# Substitutions in a minibinder against an Asp23/Gls24 protein

The target, an Asp23/Gls24 family envelope stress response protein from Bacillota: MPSGDTMAQEYVLIQPDHAHLGQIALTKEVFEMIARIACEEEDGVAGLDVGPLKRPVLCKIQDNLLNVHVEVKIKYGSNVSKVCEDLQLKIFQAVLQMTDLKCNLIDIKVAGFAFNAH

The starting minibinder, 66 residues long: MMSVAELFEEFLEAVRDASEESMLSAFRKYRRMVREGDLTQEERREILRMMADAAEEFERRRRERR

Predicted complex (target, then binder):
């Protein structure tokens, strides 16, 4: 194998179901946007820590394996373990449905808590 | 229900705008379409190619503005 194929990658290559079609290259930014959307859909997540210098979703690709790292704030009073597990599943399913890829690893970091408005 | 053609337009507009908000809007619409089960396998592949191309071009334009 070429010496560089274990390095960090900027994209994942997807083989089509039909052998005569070319490959599709998905940049890590695709997966970051999908993960952001999954976070928006999760009821217990108060939000991502957004701002001009923040990257609350970071995807790393190595050896064509997709690892997703998400930093979220959880709604105060939520069951943190359940919210994080539900979010992991939601990200996995969204990525699978939208890209046909299975995530290798999905890490959720709780950066803090936010009060829910009544 | 949004059509595949309308989704393609959303991705093209998002690239032209070079705006994260526009790109996320296109991704949200794609997400909704796959969740509702409206798409054939071939349509999913067409959108996947469009999404990949649009995201790559979007990132190139965003980096150039820095």
């Amino acid at each position: 194998m070429p010496s560089g194929d274990t390095m960090a990658q900027e994209y994942v290559l997807i083989q089509p179901d039909h052998a005569h079609l070319g490959q599709i290259a998905l940049t890590k930014e695709v997966f970051e946007m999908i993960a952001r959307i999954a976070c928006e859909e999760e009821d217990g997540v108060a939000g991502l820590d957004v701002g001009p210098l923040k990257r609350p979703v970071l995807c790393k690709i190595q050896d064509n394996l997709l690892n997703v790292h998400v930093e979220v704030k959880i709604k105060y009073g939520s069951n943190v373990s359940k919210v994080c597990e539900d979010l992991q599943l939601k990200i996995f399913q969204a990525v699978l449905q939208m890209t046909d890829l299975k995530c290798n690893l999905i890490d959720i970091k709780v950066a803090g808590f936010a009060f829910n408005a009544h | 229900m949004m059509s595949v053609a309308e989704l393609f337009e959303e991705f093209l507009e998002a690239v032209r705008d070079a705006s994260e908000e526009s790109m996320l809007s296109a991704f949200r619409k794609y997400r909704r379409m796959v969740r509702e089960g409206d798409l054939t396998q071939e349509e999913r592949r067409e959108i996947l190619r469009m999404m990949a191309d649009a995201a790559e071009e979007f990132e190139r334009r965003r980096r150039e503005r820095r």

The site centres on a hydrophobic patch formed by target V30, M33, I34, I37, A94 and M98 on helices, and I24 and L26 on a strand. Charged target residues border it, including E29, R36, E40, E41 and D100. The binder faces this surface with helices 2 and 3.

All structures and binding outcomes here come from computational prediction, not from measurement. Each mutant is compared with the parent, the best design so far. Residues belong to the binder unless marked as the target's.

## R31->L

Q: What happens when leucine replaces this helix 2 arginine?

A: Predicted affinity stays about the same. L31 gives up a salt bridge to target E41, a hydrogen bond to target Q97 and contact with target I37, but still meets target A94 and M98. Nonpolar contact may matter more here than charge. The parent keeps R31.

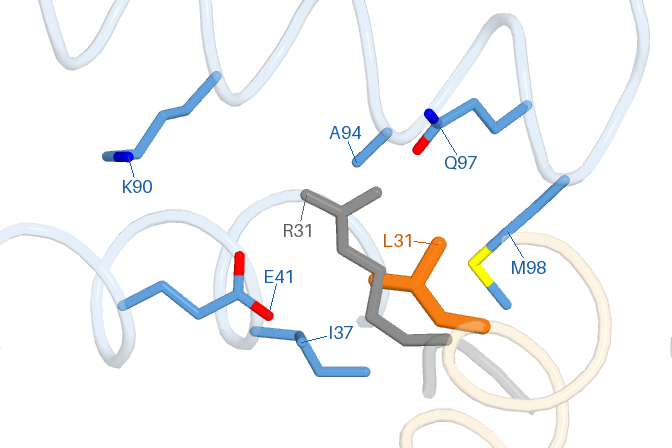
R31->L, with the old side chain gray, the new one orange, and target residues including E41, A94 and M98 blue. Dashes in these pictures mark polar contacts in a single prediction; a bond that most other predictions lack is treated as absent in the text.

## R31->K

Q: How does lysine fare at the same position?

A: Predicted affinity decreases. K31 keeps the salt bridge to target E41 and touches target M98, but loses target I37, A94 and Q97. Although L24 picks up target I37, preserving the charge is apparently not enough.

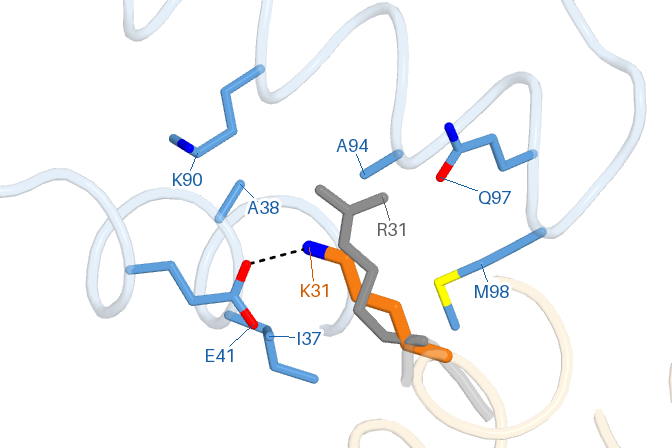
R31->K beside target I37, E41, A94 and M98.

## R31->F, L48->Y, A55->L

Q: What do two aromatic rings and a leucine do across helices 2 and 3?

A: They sharply decrease predicted affinity, and the binder cannot be reliably placed. In the parent, L48 rests against target I24, L26 and T99, while A55 grazes target T27 and V30. Crowding is plausible, but no single substitution can be blamed.

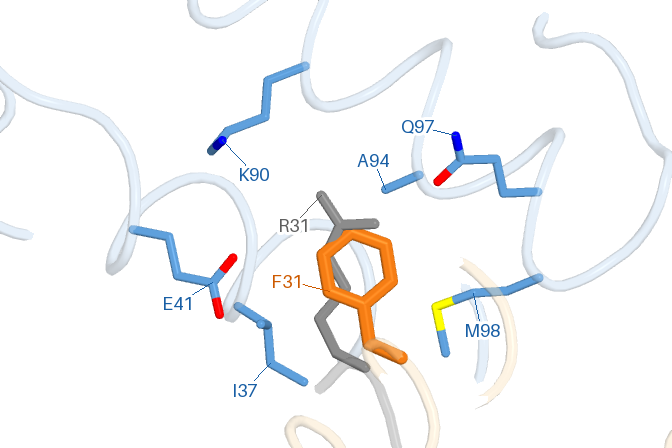
R31->F beside target I37, A94 and M98.

## R63->N

Q: Does asparagine near the end of helix 3 make a difference?

A: Predicted affinity is essentially unchanged. Neither side chain makes lasting contact with the target, and the parent stays.

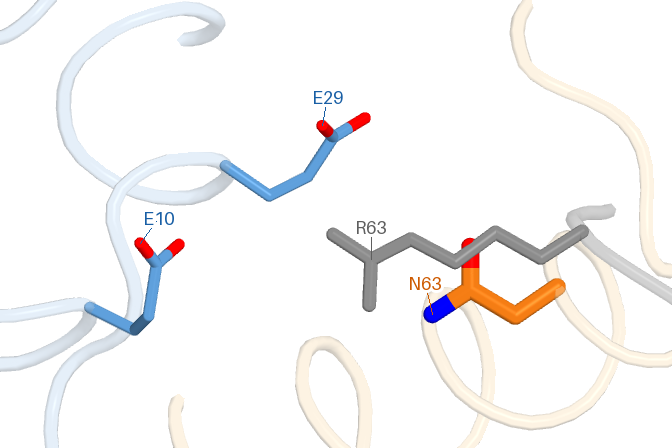
R63->N with target E10 and E29.

## E20->Q, R28->E, E56->D

Q: What comes of neutralizing one charge, reversing another and shortening an acidic side chain?

A: A large decrease in predicted affinity follows, with no dependable binding pose. The parent's E20 and R28 form salt bridges with target R36 and E40 respectively, and E56 leans on target T27. E28 may repel target E40, though its effect is not isolated.

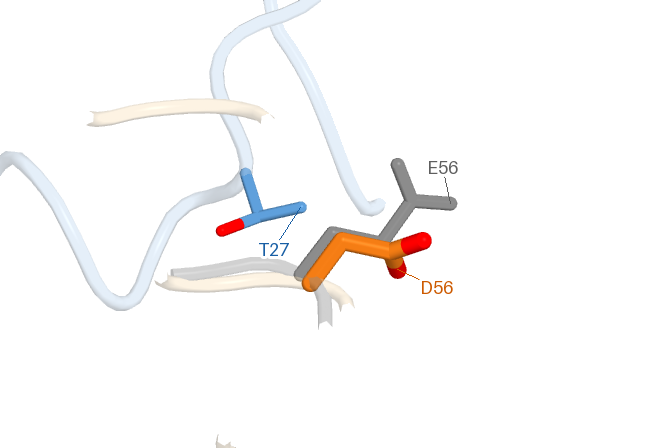
E56->D near target T27, with the mutant overlaid on the parent's pose.

## F27->Y

Q: How does the interface respond to a hydroxyl on this helix 2 ring?

A: Predicted affinity holds roughly level. Y27 keeps target V30, M33, I34 and I37 and adds target M98. L24 and R28 also gain contacts, but R31 loses several, including target A94 and Q97, so the changes may cancel. The parent retains F27.

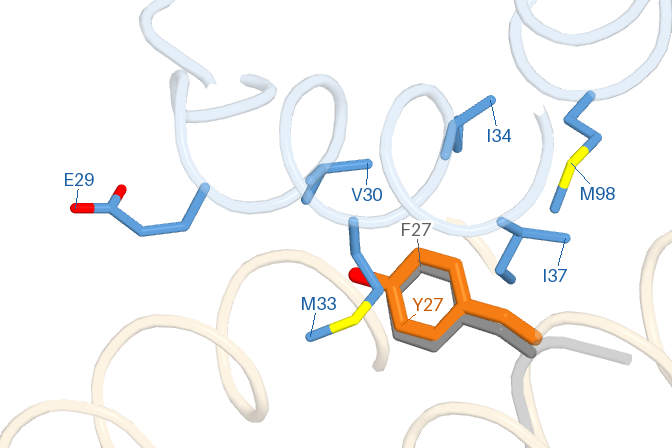
F27->Y among target V30, M33, I37 and M98, with the parent overlaid on the new pose.

## L24->S, R28->H, A52->Y

Q: What about serine and histidine on helix 2, with tyrosine on helix 3?

A: Predicted affinity decreases steeply, leaving the pose uncertain. The mutant replaces a leucine that lies against target M33 and R36, and the arginine paired with target E40. It also puts a large ring where alanine skims target I24, A25 and L26. Any of these could contribute.

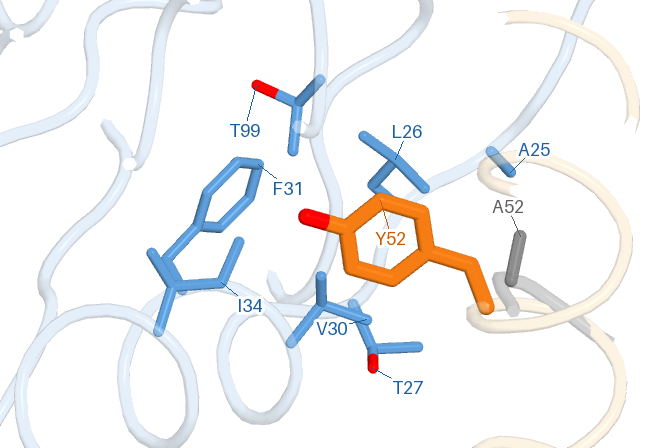
A52->Y near target A25, L26 and V30, overlaid on the parent's pose.

## R44->F

Q: What is the effect of phenylalanine at this helix 3 position?

A: It greatly decreases predicted affinity, and no convincing complex emerges. R44 donates a hydrogen bond to the backbone of target Q97 and forms a salt bridge with target D100. Phenylalanine can do neither, which suggests these polar links anchor the binder.

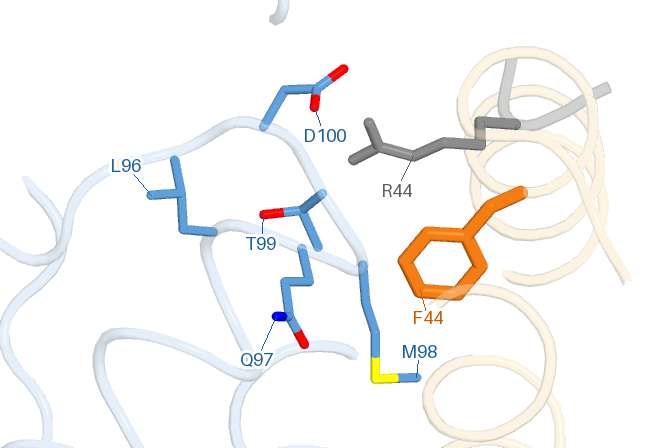
R44->F near target Q97 and D100, overlaid on the parent's pose.

## F27->Y, R35->K, E59->R

Q: How does Y27 fare alongside lysine at 35 and arginine at 59?

A: Predicted affinity decreases markedly, and the binder's placement is unreliable. Y27 is neutral alone, pointing to the other substitutions or the combination. K35 may pair less well with target E41 than R35 does. R59 would seem to relieve repulsion from target E29, so the contacts offer no clear explanation.

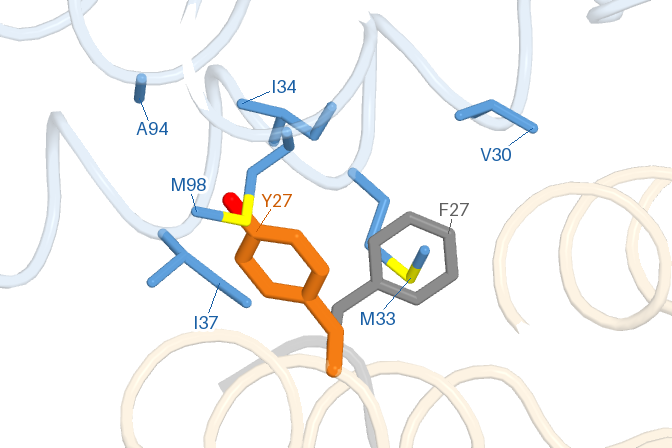
F27->Y with target V30, M33, I37 and M98.

## L48->I

Q: What happens when this helix 3 leucine becomes its isomer?

A: Predicted affinity increases, and this mutant becomes the parent. I48 keeps target L26 and T99 while trading target I24 for M98. Isoleucine is similarly hydrophobic but branches nearer the backbone, which may fit better where the target's strand meets its helix.

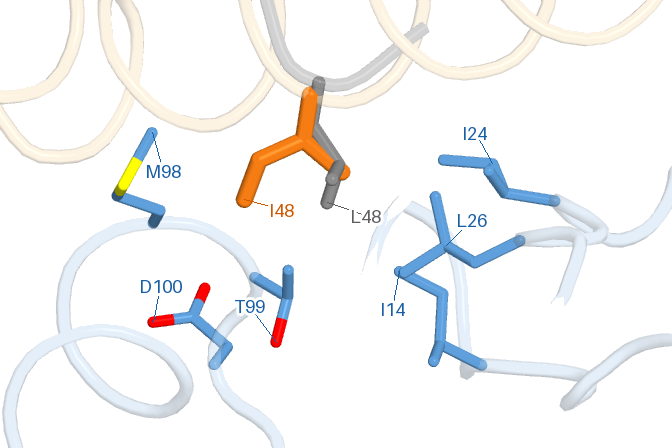
L48->I among target I24, L26, M98 and T99.

## F27->I, A55->V, R66->Q

Q: What do isoleucine at 27, valine at 55 and a terminal glutamine do together?

A: They increase predicted affinity, and all three join I48 in the new parent. I27 keeps target M33 and I37 but releases V30 and I34 of the target. V55 sits against target E29 and V30, where alanine made only glancing contact. Elsewhere, R45 gains target P16 and L24 loses target R36.

Position 66 has no stable contact before or after. Redistributed packing at 27 and 55 is therefore the likely cause, though neither is tested alone.

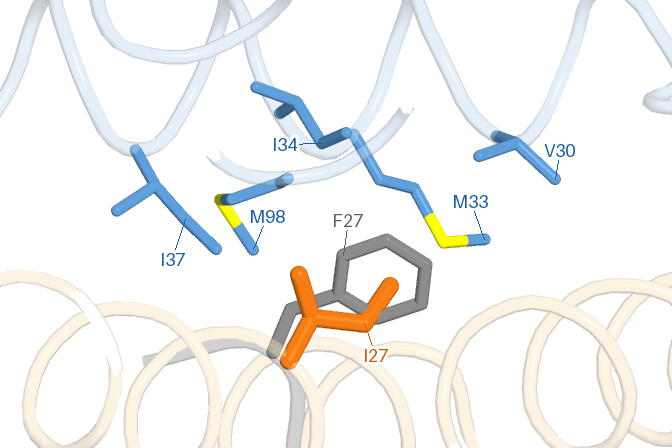
F27->I beside target V30, M33, I34 and I37.

## V55->E

Q: How does glutamate behave in the new valine's place?

A: Predicted affinity decreases drastically, with no well-defined pose. V55 touches target E29 and V30, so glutamate probably brings a negative charge up against both another acid and a nonpolar surface.

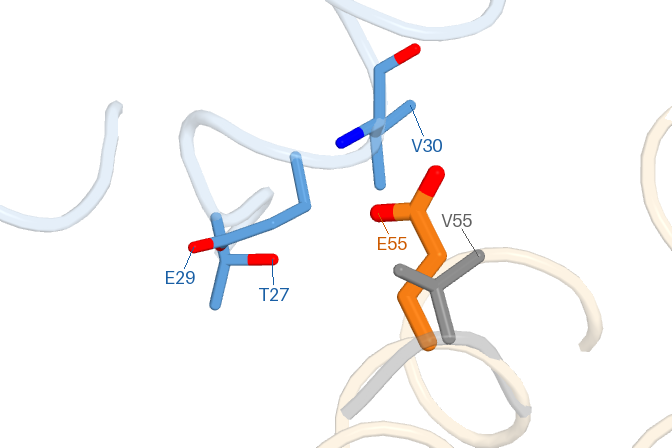
V55->E near target T27, E29 and V30, overlaid on the parent's pose.

## R44->Q, I48->M, V55->R

Q: What follows from glutamine, methionine and arginine along helix 3?

A: The result is a large decrease in predicted affinity and an unresolved placement. Q44 cannot form the salt bridge to target D100. M48 reshapes a side chain that in this parent meets target I24, L26, M98 and T99, and R55 may be too bulky beside target V30. Their effects cannot be separated.

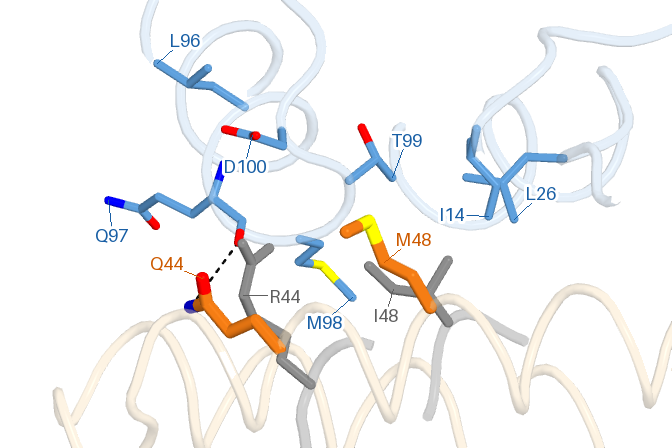
I48->M and R44->Q with target L26, Q97, M98 and D100.

## R31->V

Q: What does valine do at position 31?

A: Predicted affinity decreases strongly. The binder shifts: V31 touches target L26 instead of target E41, A94 and M98, and R45 loses target P16. Since leucine is tolerated in the starting design, valine may be too short, or less suited to the helix.

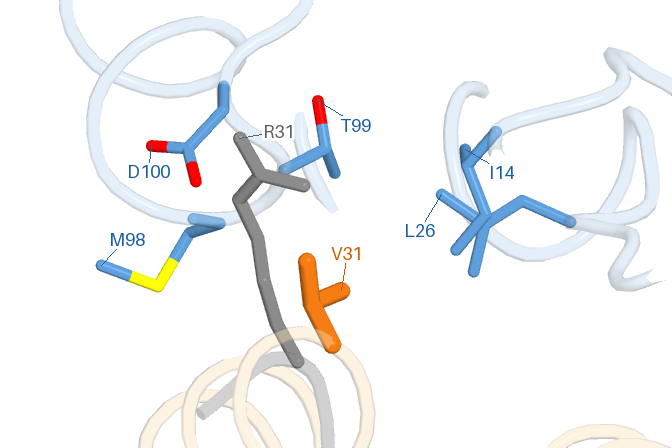
R31->V with target L26 and M98, with the parent overlaid on the new pose.

## Q41->P

Q: Does proline early in helix 3 change anything?

A: Predicted affinity hardly moves, and the parent stays. Q41 has no persistent partner, and P41 only brushes target D17. Proline is often tolerated near the start of a helix, which may apply here.

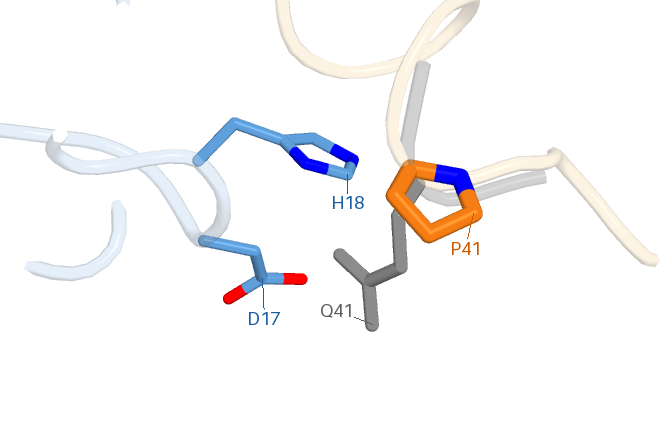
Q41->P near target D17 and H18.

## I48->S

Q: What happens with a small polar side chain at 48?

A: Serine decreases predicted affinity. It loses target I24 and scarcely reaches target L26, M98 and T99, while R45 loses target P16. It probably leaves this largely hydrophobic space underfilled.

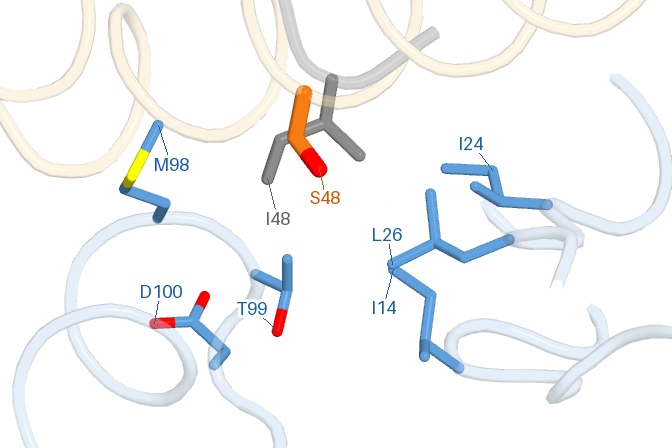
I48->S among target I24, L26, M98 and T99.

## R16->E, Q41->P, R44->K

Q: How does lysine at 44 fare with P41 and a charge reversal on helix 1?

A: There is little change in predicted affinity, so none is carried forward. E16 and P41 make no sustained target contact. K44 preserves the hydrogen bond to the backbone of target Q97 and the salt bridge to target D100, and also touches target M98. Lysine appears able to do arginine's job here.

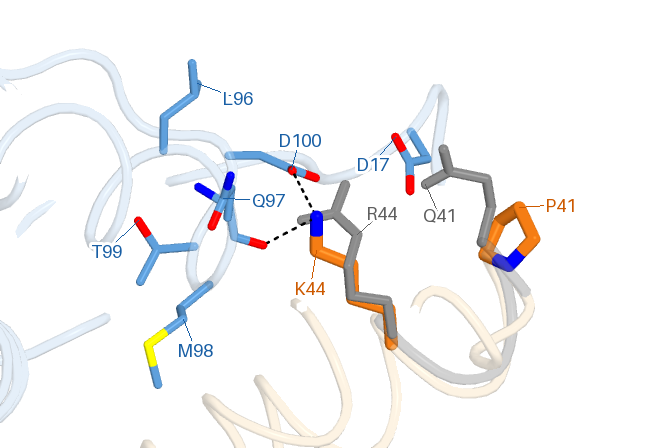
R44->K and Q41->P with target D17, Q97, M98 and D100.

## The final design: F27->I, L48->I, A55->V, R66->Q

The best design, with a confidently modelled interface and higher predicted affinity than the start, is: MMSVAELFEEFLEAVRDASEESMLSAIRKYRRMVREGDLTQEERREIIRMMADAVEEFERRRRERQ

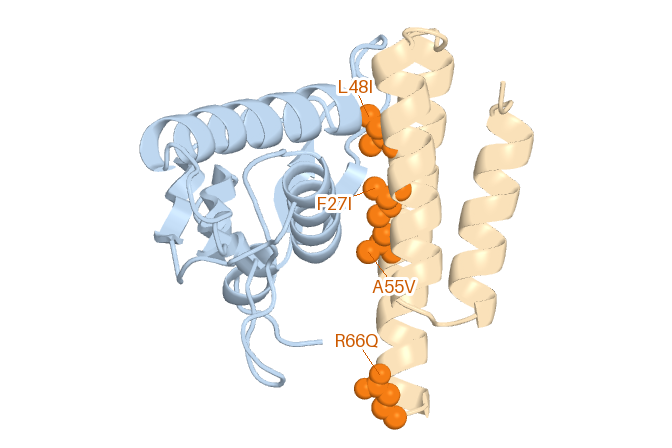
The final complex, with the target pale blue, the binder pale orange and the substituted side chains as orange spheres.

## What this target wants from a binder

The predictions favor a hydrophobic centre of well-sized side chains. M23, L24, I27 and F58 cover target M33, with L24 and I27 also reaching target I37, while M51 and V55 cover target V30. Position 48 does best with isoleucine, set against target L26, M98 and T99.

Around that centre, the predictions favor a positively charged hydrogen bond donor at 44, arginine or lysine, facing target Q97 and D100. Position 31 seems to need reach to both target A94 and M98, which arginine and leucine provide. E20, R28 and R35 retain salt bridges to target R36, E40 and E41 respectively, although none is tested alone.

The substitutions to avoid, by these predictions, are lysine or valine at 31, phenylalanine at 44, serine at 48 and glutamate at 55. Bulky residues at 48, 52 and 55 also deserve caution, though that evidence comes only from combined substitutions.